# Nanobody variants against bacterial dihydrofolate reductase

Target, bacterial dihydrofolate reductase: MIVSAIVAAASNHVIGDGAGLPWHLSTDMKYFKRVTLDHHVIMGRKTFDSIDRPLPKRTNIVITRDLLYAGTGILVAHSVEEALTIAYDNDETEAFIVGGGEIYRESMAYCDKIYLTRVLAEPAGSVFFPELDPATWELSSSEAHPASEKDDHAFVIEVYTRKQ

Starting nanobody, numbered sequentially along the chain: QVQLQESGGGLVQAGGSLRLSCAASGFTFSTDAMGWYRQAPGKEREFVAWIKPGGSTNYADSVKGRFTISRDNAKNTVYLQMNSLKPEDTAVYYCARLLYVEGIPEEYWGQGTQVTVSS

Structure prediction before any mutation:
Amino acid sequence: MIVSAIVAAASNHVIGDGAGLPWHLSTDMKYFKRVTLDHHVIMGRKTFDSIDRPLPKRTNIVITRDLLYAGTGILVAHSVEEALTIAYDNDETEAFIVGGGEIYRESMAYCDKIYLTRVLAEPAGSVFFPELDPATWELSSSEAHPASEKDDHAFVIEVYTRKQ
Amino acid sequence: QVQLQESGGGLVQAGGSLRLSCAASGFTFSTDAMGWYRQAPGKEREFVAWIKPGGSTNYADSVKGRFTISRDNAKNTVYLQMNSLKPEDTAVYYCARLLYVEGIPEEYWGQGTQVTVSS
């Protein structure tokens, strides 16, 4: 099973401020959906509470320390390892870590691949995606997208693979 | 739960005007960007207009100068003023809330309202 992280992060590594970033990036939103569709997506409880519903057409795994936590349309795990085991036992080929900031940090050691949309903006914020060590991560593809009527910012869709 | 409810669609003659409204609930409206998309029969859904919390706006080239997006944070409502309507503006118009929650894109759509422009 491939373990991947997928994220849109600003040039200053900001991914949020607790309330969400009002980026209008239609091209990136379609990309995220296409890549994650029909896969297991793994997120922290704070992130799940913020999106207020399971991501459609994906198997949603929510990580929480609360042993009594339950929700409609989700699977519950109590660690990153448990979440990955659930995906593996369901015959998953590629599982996606979808945040938030704490879950990205806790799961980075398990990741084989990172789908990073680098948004050319510097918003204020308090939630960050970890900086990628070039000794560990190799850029395997890069696609630049200009700002346009449907994309408020220029961005680069990058894919990183873990070096052997 | 996020809910978006469009209204104000209908039949209008070419050159006429309509004002669409979208009532929003289930989130902090004043800090979010809101927009309008439309879908004509047999076509893909297309961008129309977008408004950020700070009031900056963006428009599709096909509607620029004719359509105006605005918001009323006290009423949790976003508007689309459509002037100088053309038959090619005929579509179902959708209110949209699109944002990134800690690096994850989220899409919320209304049910749509029909706009029909007769020649």

Every structure and binding outcome here is a computed prediction, and nothing has been measured.

## Round 1: G103D

G103D, in the binder's CDR3, comes out far behind in the prediction. The glycine's backbone hydrogen-bonds to the backbones of target A8 and I15, while the aspartate variant cannot be placed reliably on the target. Such a close approach probably leaves no room for a charged side chain. The starting design remains the parent sequence.

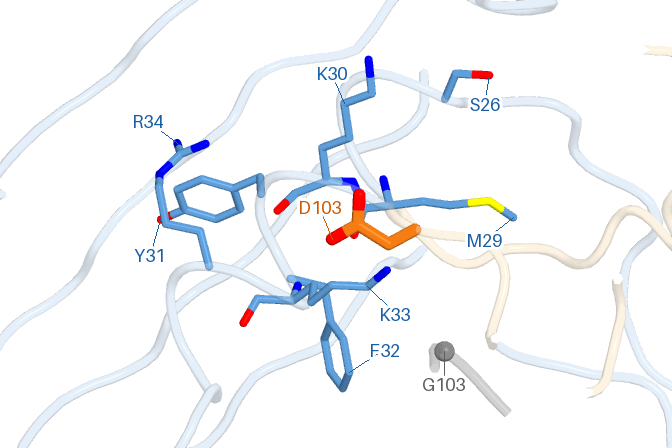
G103D laid onto the parent's pose, with the old residue in gray, the new one in orange and target residues, including M29, F32 and K33, in blue. Throughout, dashed lines are the polar contacts of just the one model drawn; the text goes by what most predictions agree on, which may be fewer bonds.

## Round 2: N58H and P105L

With N58H in CDR2 and P105L in CDR3, predicted affinity is much lower. In the parent, N58 rests against target E149 and hydrogen-bonds to its backbone, and P105 lies against target M29 and F32. The variant has no dependable pose. Losing proline's rigidity may unsettle the loop, but the effects of the two mutations cannot be separated. Neither is kept.

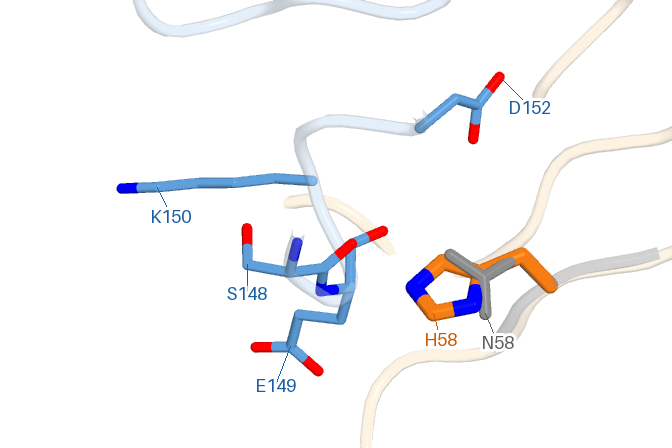
N58H superimposed on the parent's pose, beside target S148, E149, K150 and D152.

## Round 3: I104L

I104L in CDR3 leaves predicted affinity about the same. Leucine keeps isoleucine's hydrophobic contacts with target F32 and V98 and also reaches I51. Nearby, binder E102 trades a hydrogen bond to target T47 for one to the G101 backbone. These changes appear to balance, and the parent sequence is unchanged.

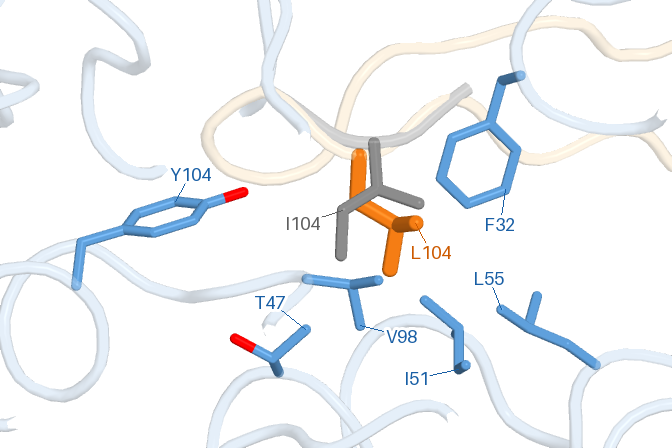
I104L among target F32, T47, I51, L55 and V98.

## Round 4: Y100Q

The CDR3 mutation Y100Q is expected to reduce affinity. Tyrosine sits among target A8, W23, L25, D28 and M29, hydrogen-bonding to D28 and the L25 backbone. Glutamine retains the main-chain bond to target L21, but loses the bonds to L25 and D28 and packs only against L21 and W23. It probably fills the pocket less well than the ring, and Y100 stays.

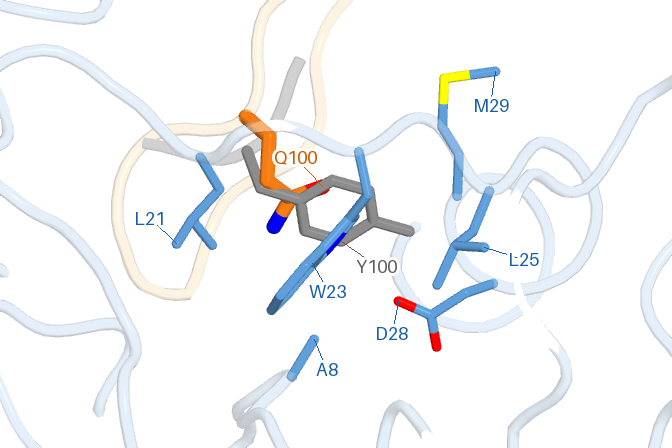
Y100Q with target A8, L21, W23, L25, D28 and M29.

## Round 5: A33G

A33G in CDR1 comes out ahead in the prediction. Alanine and glycine both only graze target P22. Elsewhere, binder F47 gains contact with target K150, while binder N58 and D61 lose hydrogen bonds to target E149. The contacts do not explain the gain, though removing a methyl group might let the neighboring loops settle differently. A33G joins the parent sequence.

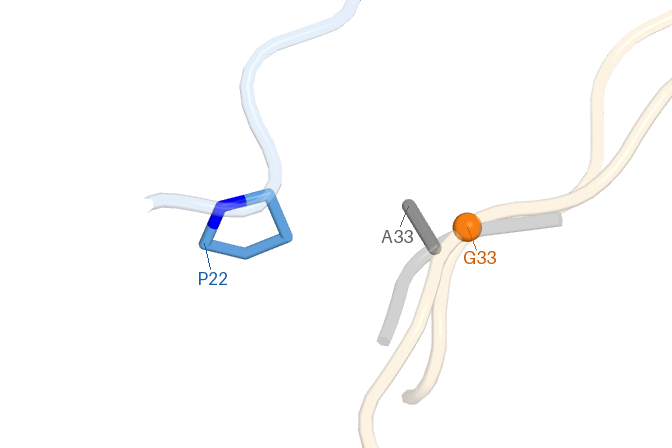
A33G beside target P22.

## Round 6: Y100H

Predicted affinity is far lower with Y100H in CDR3. Histidine hydrogen-bonds to target W23 and D28 and still lies against W23 and L25, but it gives up tyrosine's packing with A8, D28 and M29. A smaller, more polar ring seems a poor fit here even when it finds hydrogen-bond partners. The mutation is dropped.

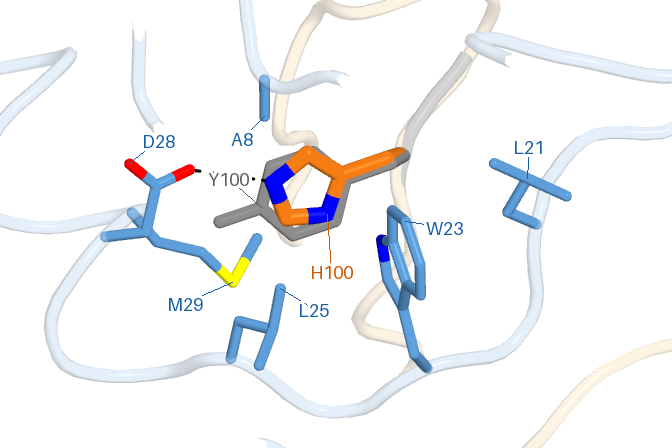
Y100H surrounded by target A8, W23, L25, D28 and M29.

## Round 7: I104L

On the parent sequence that now carries A33G, I104L is expected to enhance affinity. Leucine touches target F32 and V98, just as isoleucine does, so the differences lie elsewhere. Binder E102 gains hydrogen bonds to the backbones of target I15 and G101, and binder P53 meets target P22, although binder Y100 and V101 lose some contacts.

Moving the side-chain branch away from the backbone may help CDR3 seat itself. The same mutation is neutral in round 3, so its value appears to depend on the background. I104L is carried forward.

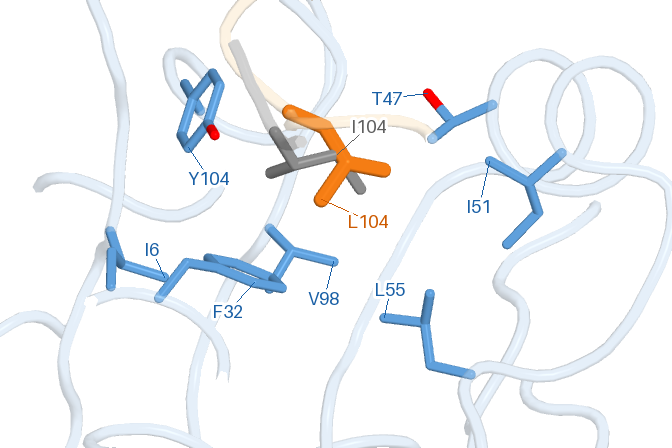
I104L with target I6, F32, I51, L55 and V98.

## Round 8: K52F

The variant with K52F in CDR2 is expected to be a weaker binder. Lysine forms a salt bridge with target D152, whereas phenylalanine touches that residue without offering its carboxylate a polar partner. Binder N58 also loses contact with target E149. A nonpolar ring probably suits this acidic loop poorly, and the parent keeps K52.

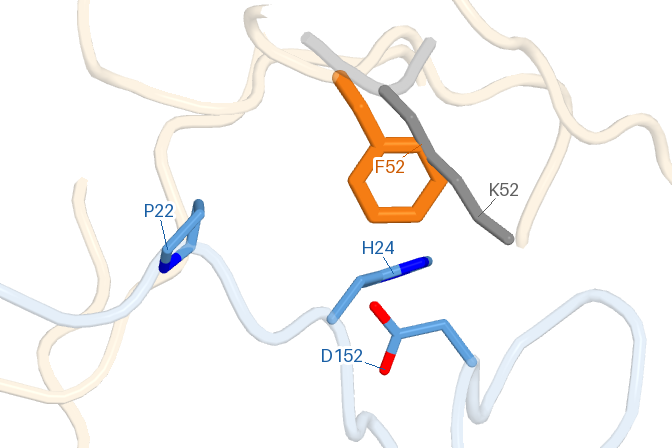
K52F near target P22, H24 and D152.

## Round 9: N58K and E102W

Together, N58K in CDR2 and E102W in CDR3 come out behind in the prediction. K58 adds a salt bridge to target D152 and hydrogen bonds to the S148 and D151 backbones. W102 spreads across target residues including I15, K46, T47 and V127, but lacks glutamate's hydrogen bonds to the I15 and G101 backbones.

Those lost bonds may outweigh the added contact, although neither mutation is tested alone. Both are discarded.

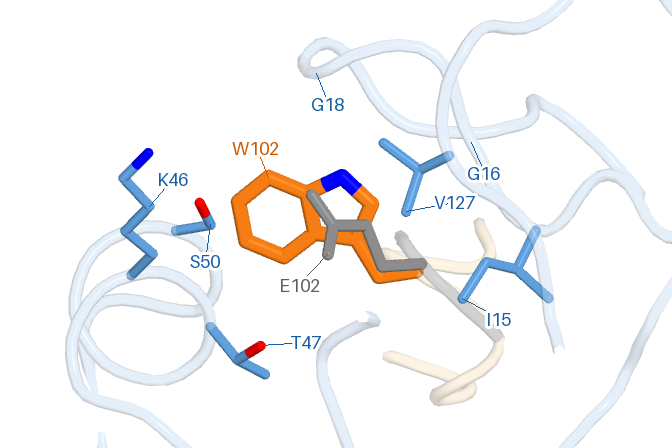
E102W among target I15, G16, G18, K46, T47, S50 and V127.

## Round 10: K52H and E106F

Predicted affinity is higher with K52H in CDR2 and E106F in CDR3. Histidine replaces the salt bridge to target D152 with a hydrogen bond, preserving a polar link. At binder position 106, glutamate hydrogen-bonds to target S50 and touches S50 and I51, while phenylalanine lies against I51, R53 and L55. Binder N58 and Y59 also gain hydrogen bonds to target E149.

The phenyl ring plausibly suits the hydrophobic surface around target I51 and L55, but the gain can only be assigned to the pair. Both mutations enter the parent sequence.

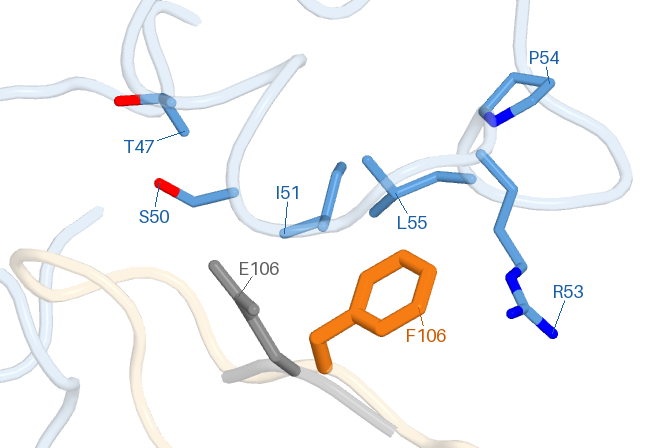
E106F alongside target S50, I51, R53, P54 and L55.

## Round 11: Y108F

Y108F, at the end of CDR3, is expected to reduce affinity. Tyrosine hydrogen-bonds to the backbone of target I51 and rests against I51 and R53. Phenylalanine keeps only the R53 contact. Since the side chains differ by just a hydroxyl, that group likely holds the ring against this target loop. Y108 is retained.

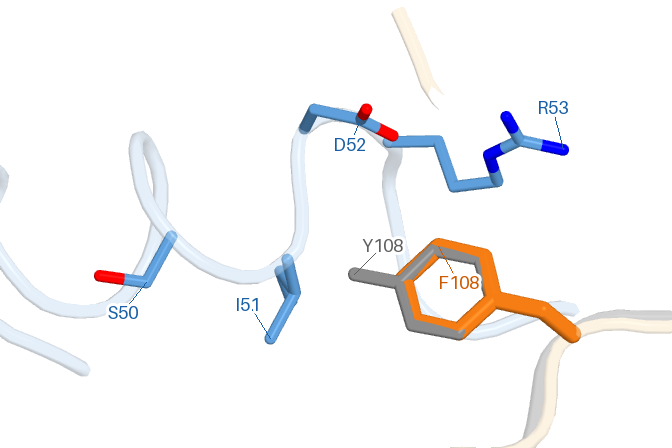
Y108F next to target S50, I51, D52 and R53.

## Round 12: Y100R

Y100R in CDR3 is expected to give a much weaker binder. Arginine forms a salt bridge with target D28 and maintains contact with W23 and L25, yet loses A8 and M29. Pairing charges apparently cannot make up for the shape and nonpolar surface of tyrosine in this pocket. The parent sequence stands.

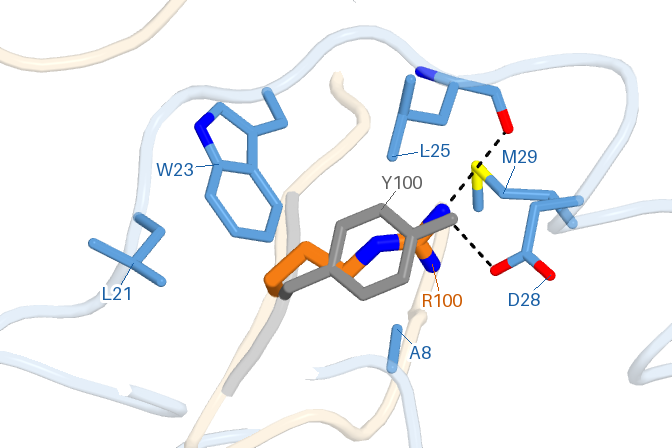
Y100R with target A8, W23, L25, D28 and M29.

## Round 13: L99I

L99I in CDR3 comes out level with the parent in the prediction. Leucine only brushes target A19, L21, P22, W23 and M29, and isoleucine is similarly peripheral, near G20, L21 and M29. With so little contact, exchanging similar hydrophobic residues probably matters little. L99 stays.

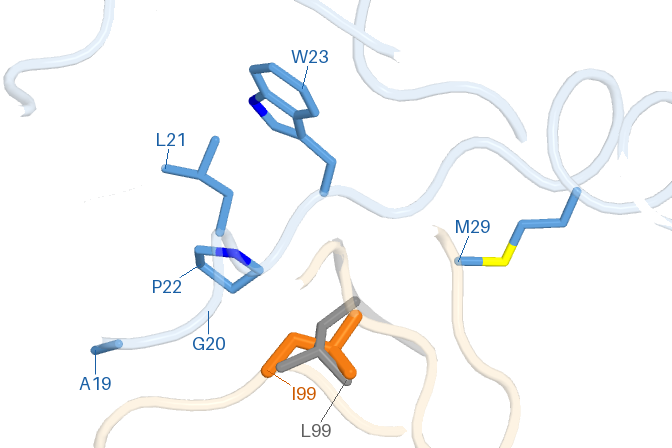
L99I near target A19, G20, L21, P22, W23 and M29.

## Round 14: L104M

Predicted affinity is essentially unchanged by L104M in CDR3. Methionine preserves the contacts with target F32, I51 and V98 but not L55, and binder E102 loses its main-chain bond to target I15. This hydrophobic site seems to accept more than one shape of similar size. The parent keeps leucine.

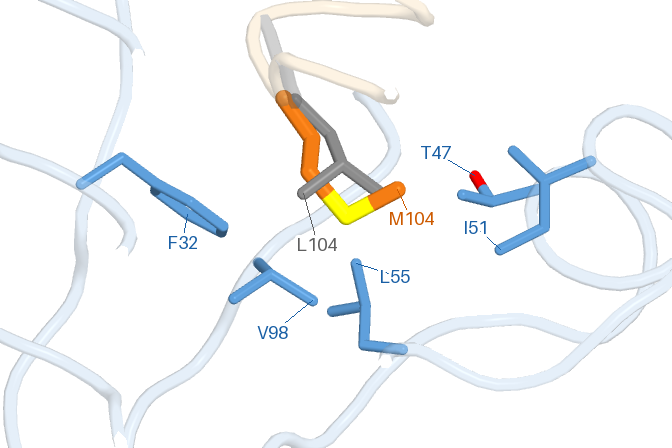
L104M among target F32, T47, I51, L55 and V98.

## Round 15: Y100R and L104I

The CDR3 pair Y100R and L104I falls far behind in the prediction. R100 again pairs with target D28 but loses packing with A8, L25 and M29, while I104 exchanges target I51 for T47. Main-chain bonds also disappear between binder E102 and target I15, and between binder G103 and target A8. Y100R alone carries a large penalty in round 12, so it could account for much of this result. Neither mutation is adopted.

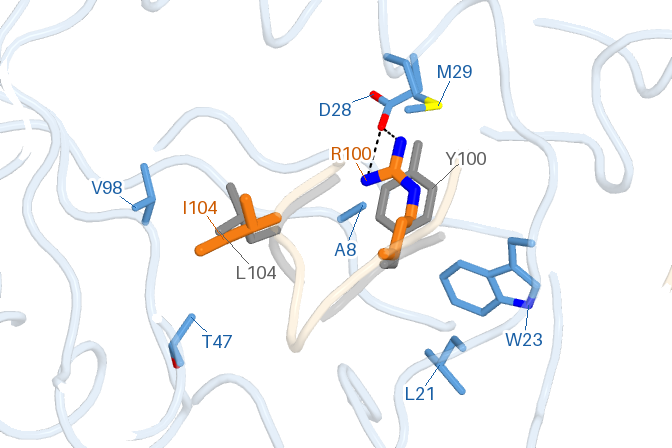
Y100R and L104I with target A8, W23, D28, M29, T47 and V98.

## Round 16: Y100A and E107I

Combining Y100A and E107I in CDR3 is expected to reduce affinity sharply. Alanine touches only target L21, keeping the main-chain bond but vacating the space the ring occupies. I107 settles against target M29, which glutamate hardly reaches, while binder P105 loses its contact there. The emptied pocket is the likelier cause, given the other mutations at position 100, though E107I is not tested separately. Both are left out.

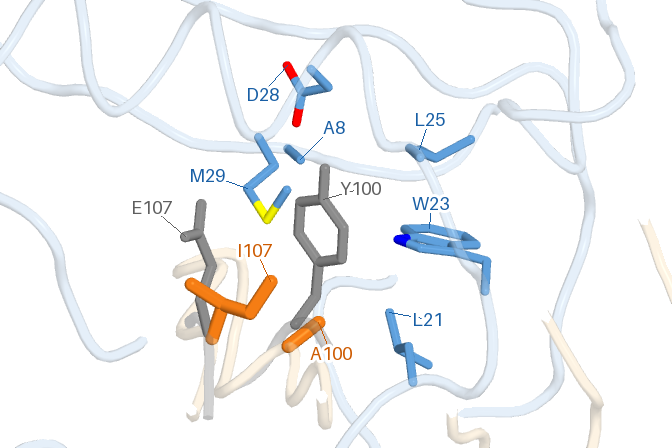
Y100A and E107I with target A8, L21, W23, L25, D28 and M29.

## Final design: A33G, K52H, I104L and E106F

The best design overall is the parent sequence established in round 10, whose predicted affinity is far higher than that of the starting nanobody. Its interface is modelled with confidence.

Final sequence: QVQLQESGGGLVQAGGSLRLSCAASGFTFSTDGMGWYRQAPGKEREFVAWIHPGGSTNYADSVKGRFTISRDNAKNTVYLQMNSLKPEDTAVYYCARLLYVEGLPFEYWGQGTQVTVSS

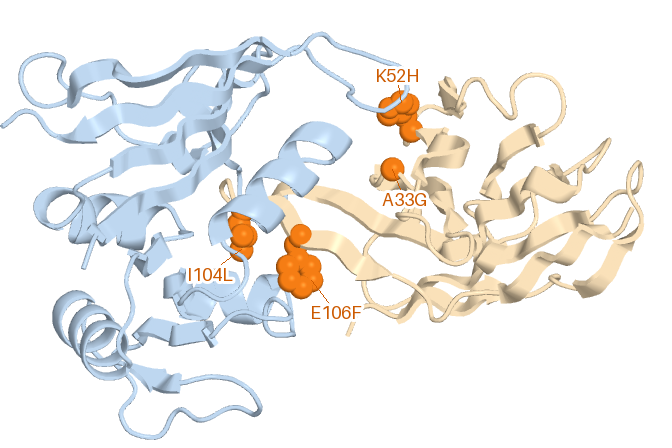
The whole final complex, with the target in pale blue, the binder in pale orange and the side chains that differ from the start as orange spheres.

## What the predictions favor

CDR3 carries most of the interface. The clearest preference is for tyrosine at binder position 100, where it combines packing against target A8, W23, L25 and M29 with a hydrogen bond to D28. Binder E102 and G103 bond to the target's main chain, and the tight approach at 103 appears to call for glycine.

Further along CDR3, the predictions favor hydrophobic side chains: leucine or methionine at 104 against target F32, I51 and V98, with P105 retained against target M29 and F32. Binder F106, favored together with H52, covers target I51, R53 and L55. Position 108 does better with tyrosine, whose hydroxyl can reach the target I51 backbone.

In CDR2, polar side chains such as H52 and N58 suit the target's acidic D152 and E149. In CDR1, glycine is preferred to alanine at 33, for reasons the contacts leave unclear.

The predictions argue against replacing Y100, even with a residue that forms a salt bridge, and against aspartate at 103 or phenylalanine at 52 or 108. N58H with P105L and N58K with E102W are disfavored as pairs. Added contacts alone do not ensure higher predicted affinity: the favored designs also keep the tyrosine pocket filled and CDR3 bonded to the target's backbone.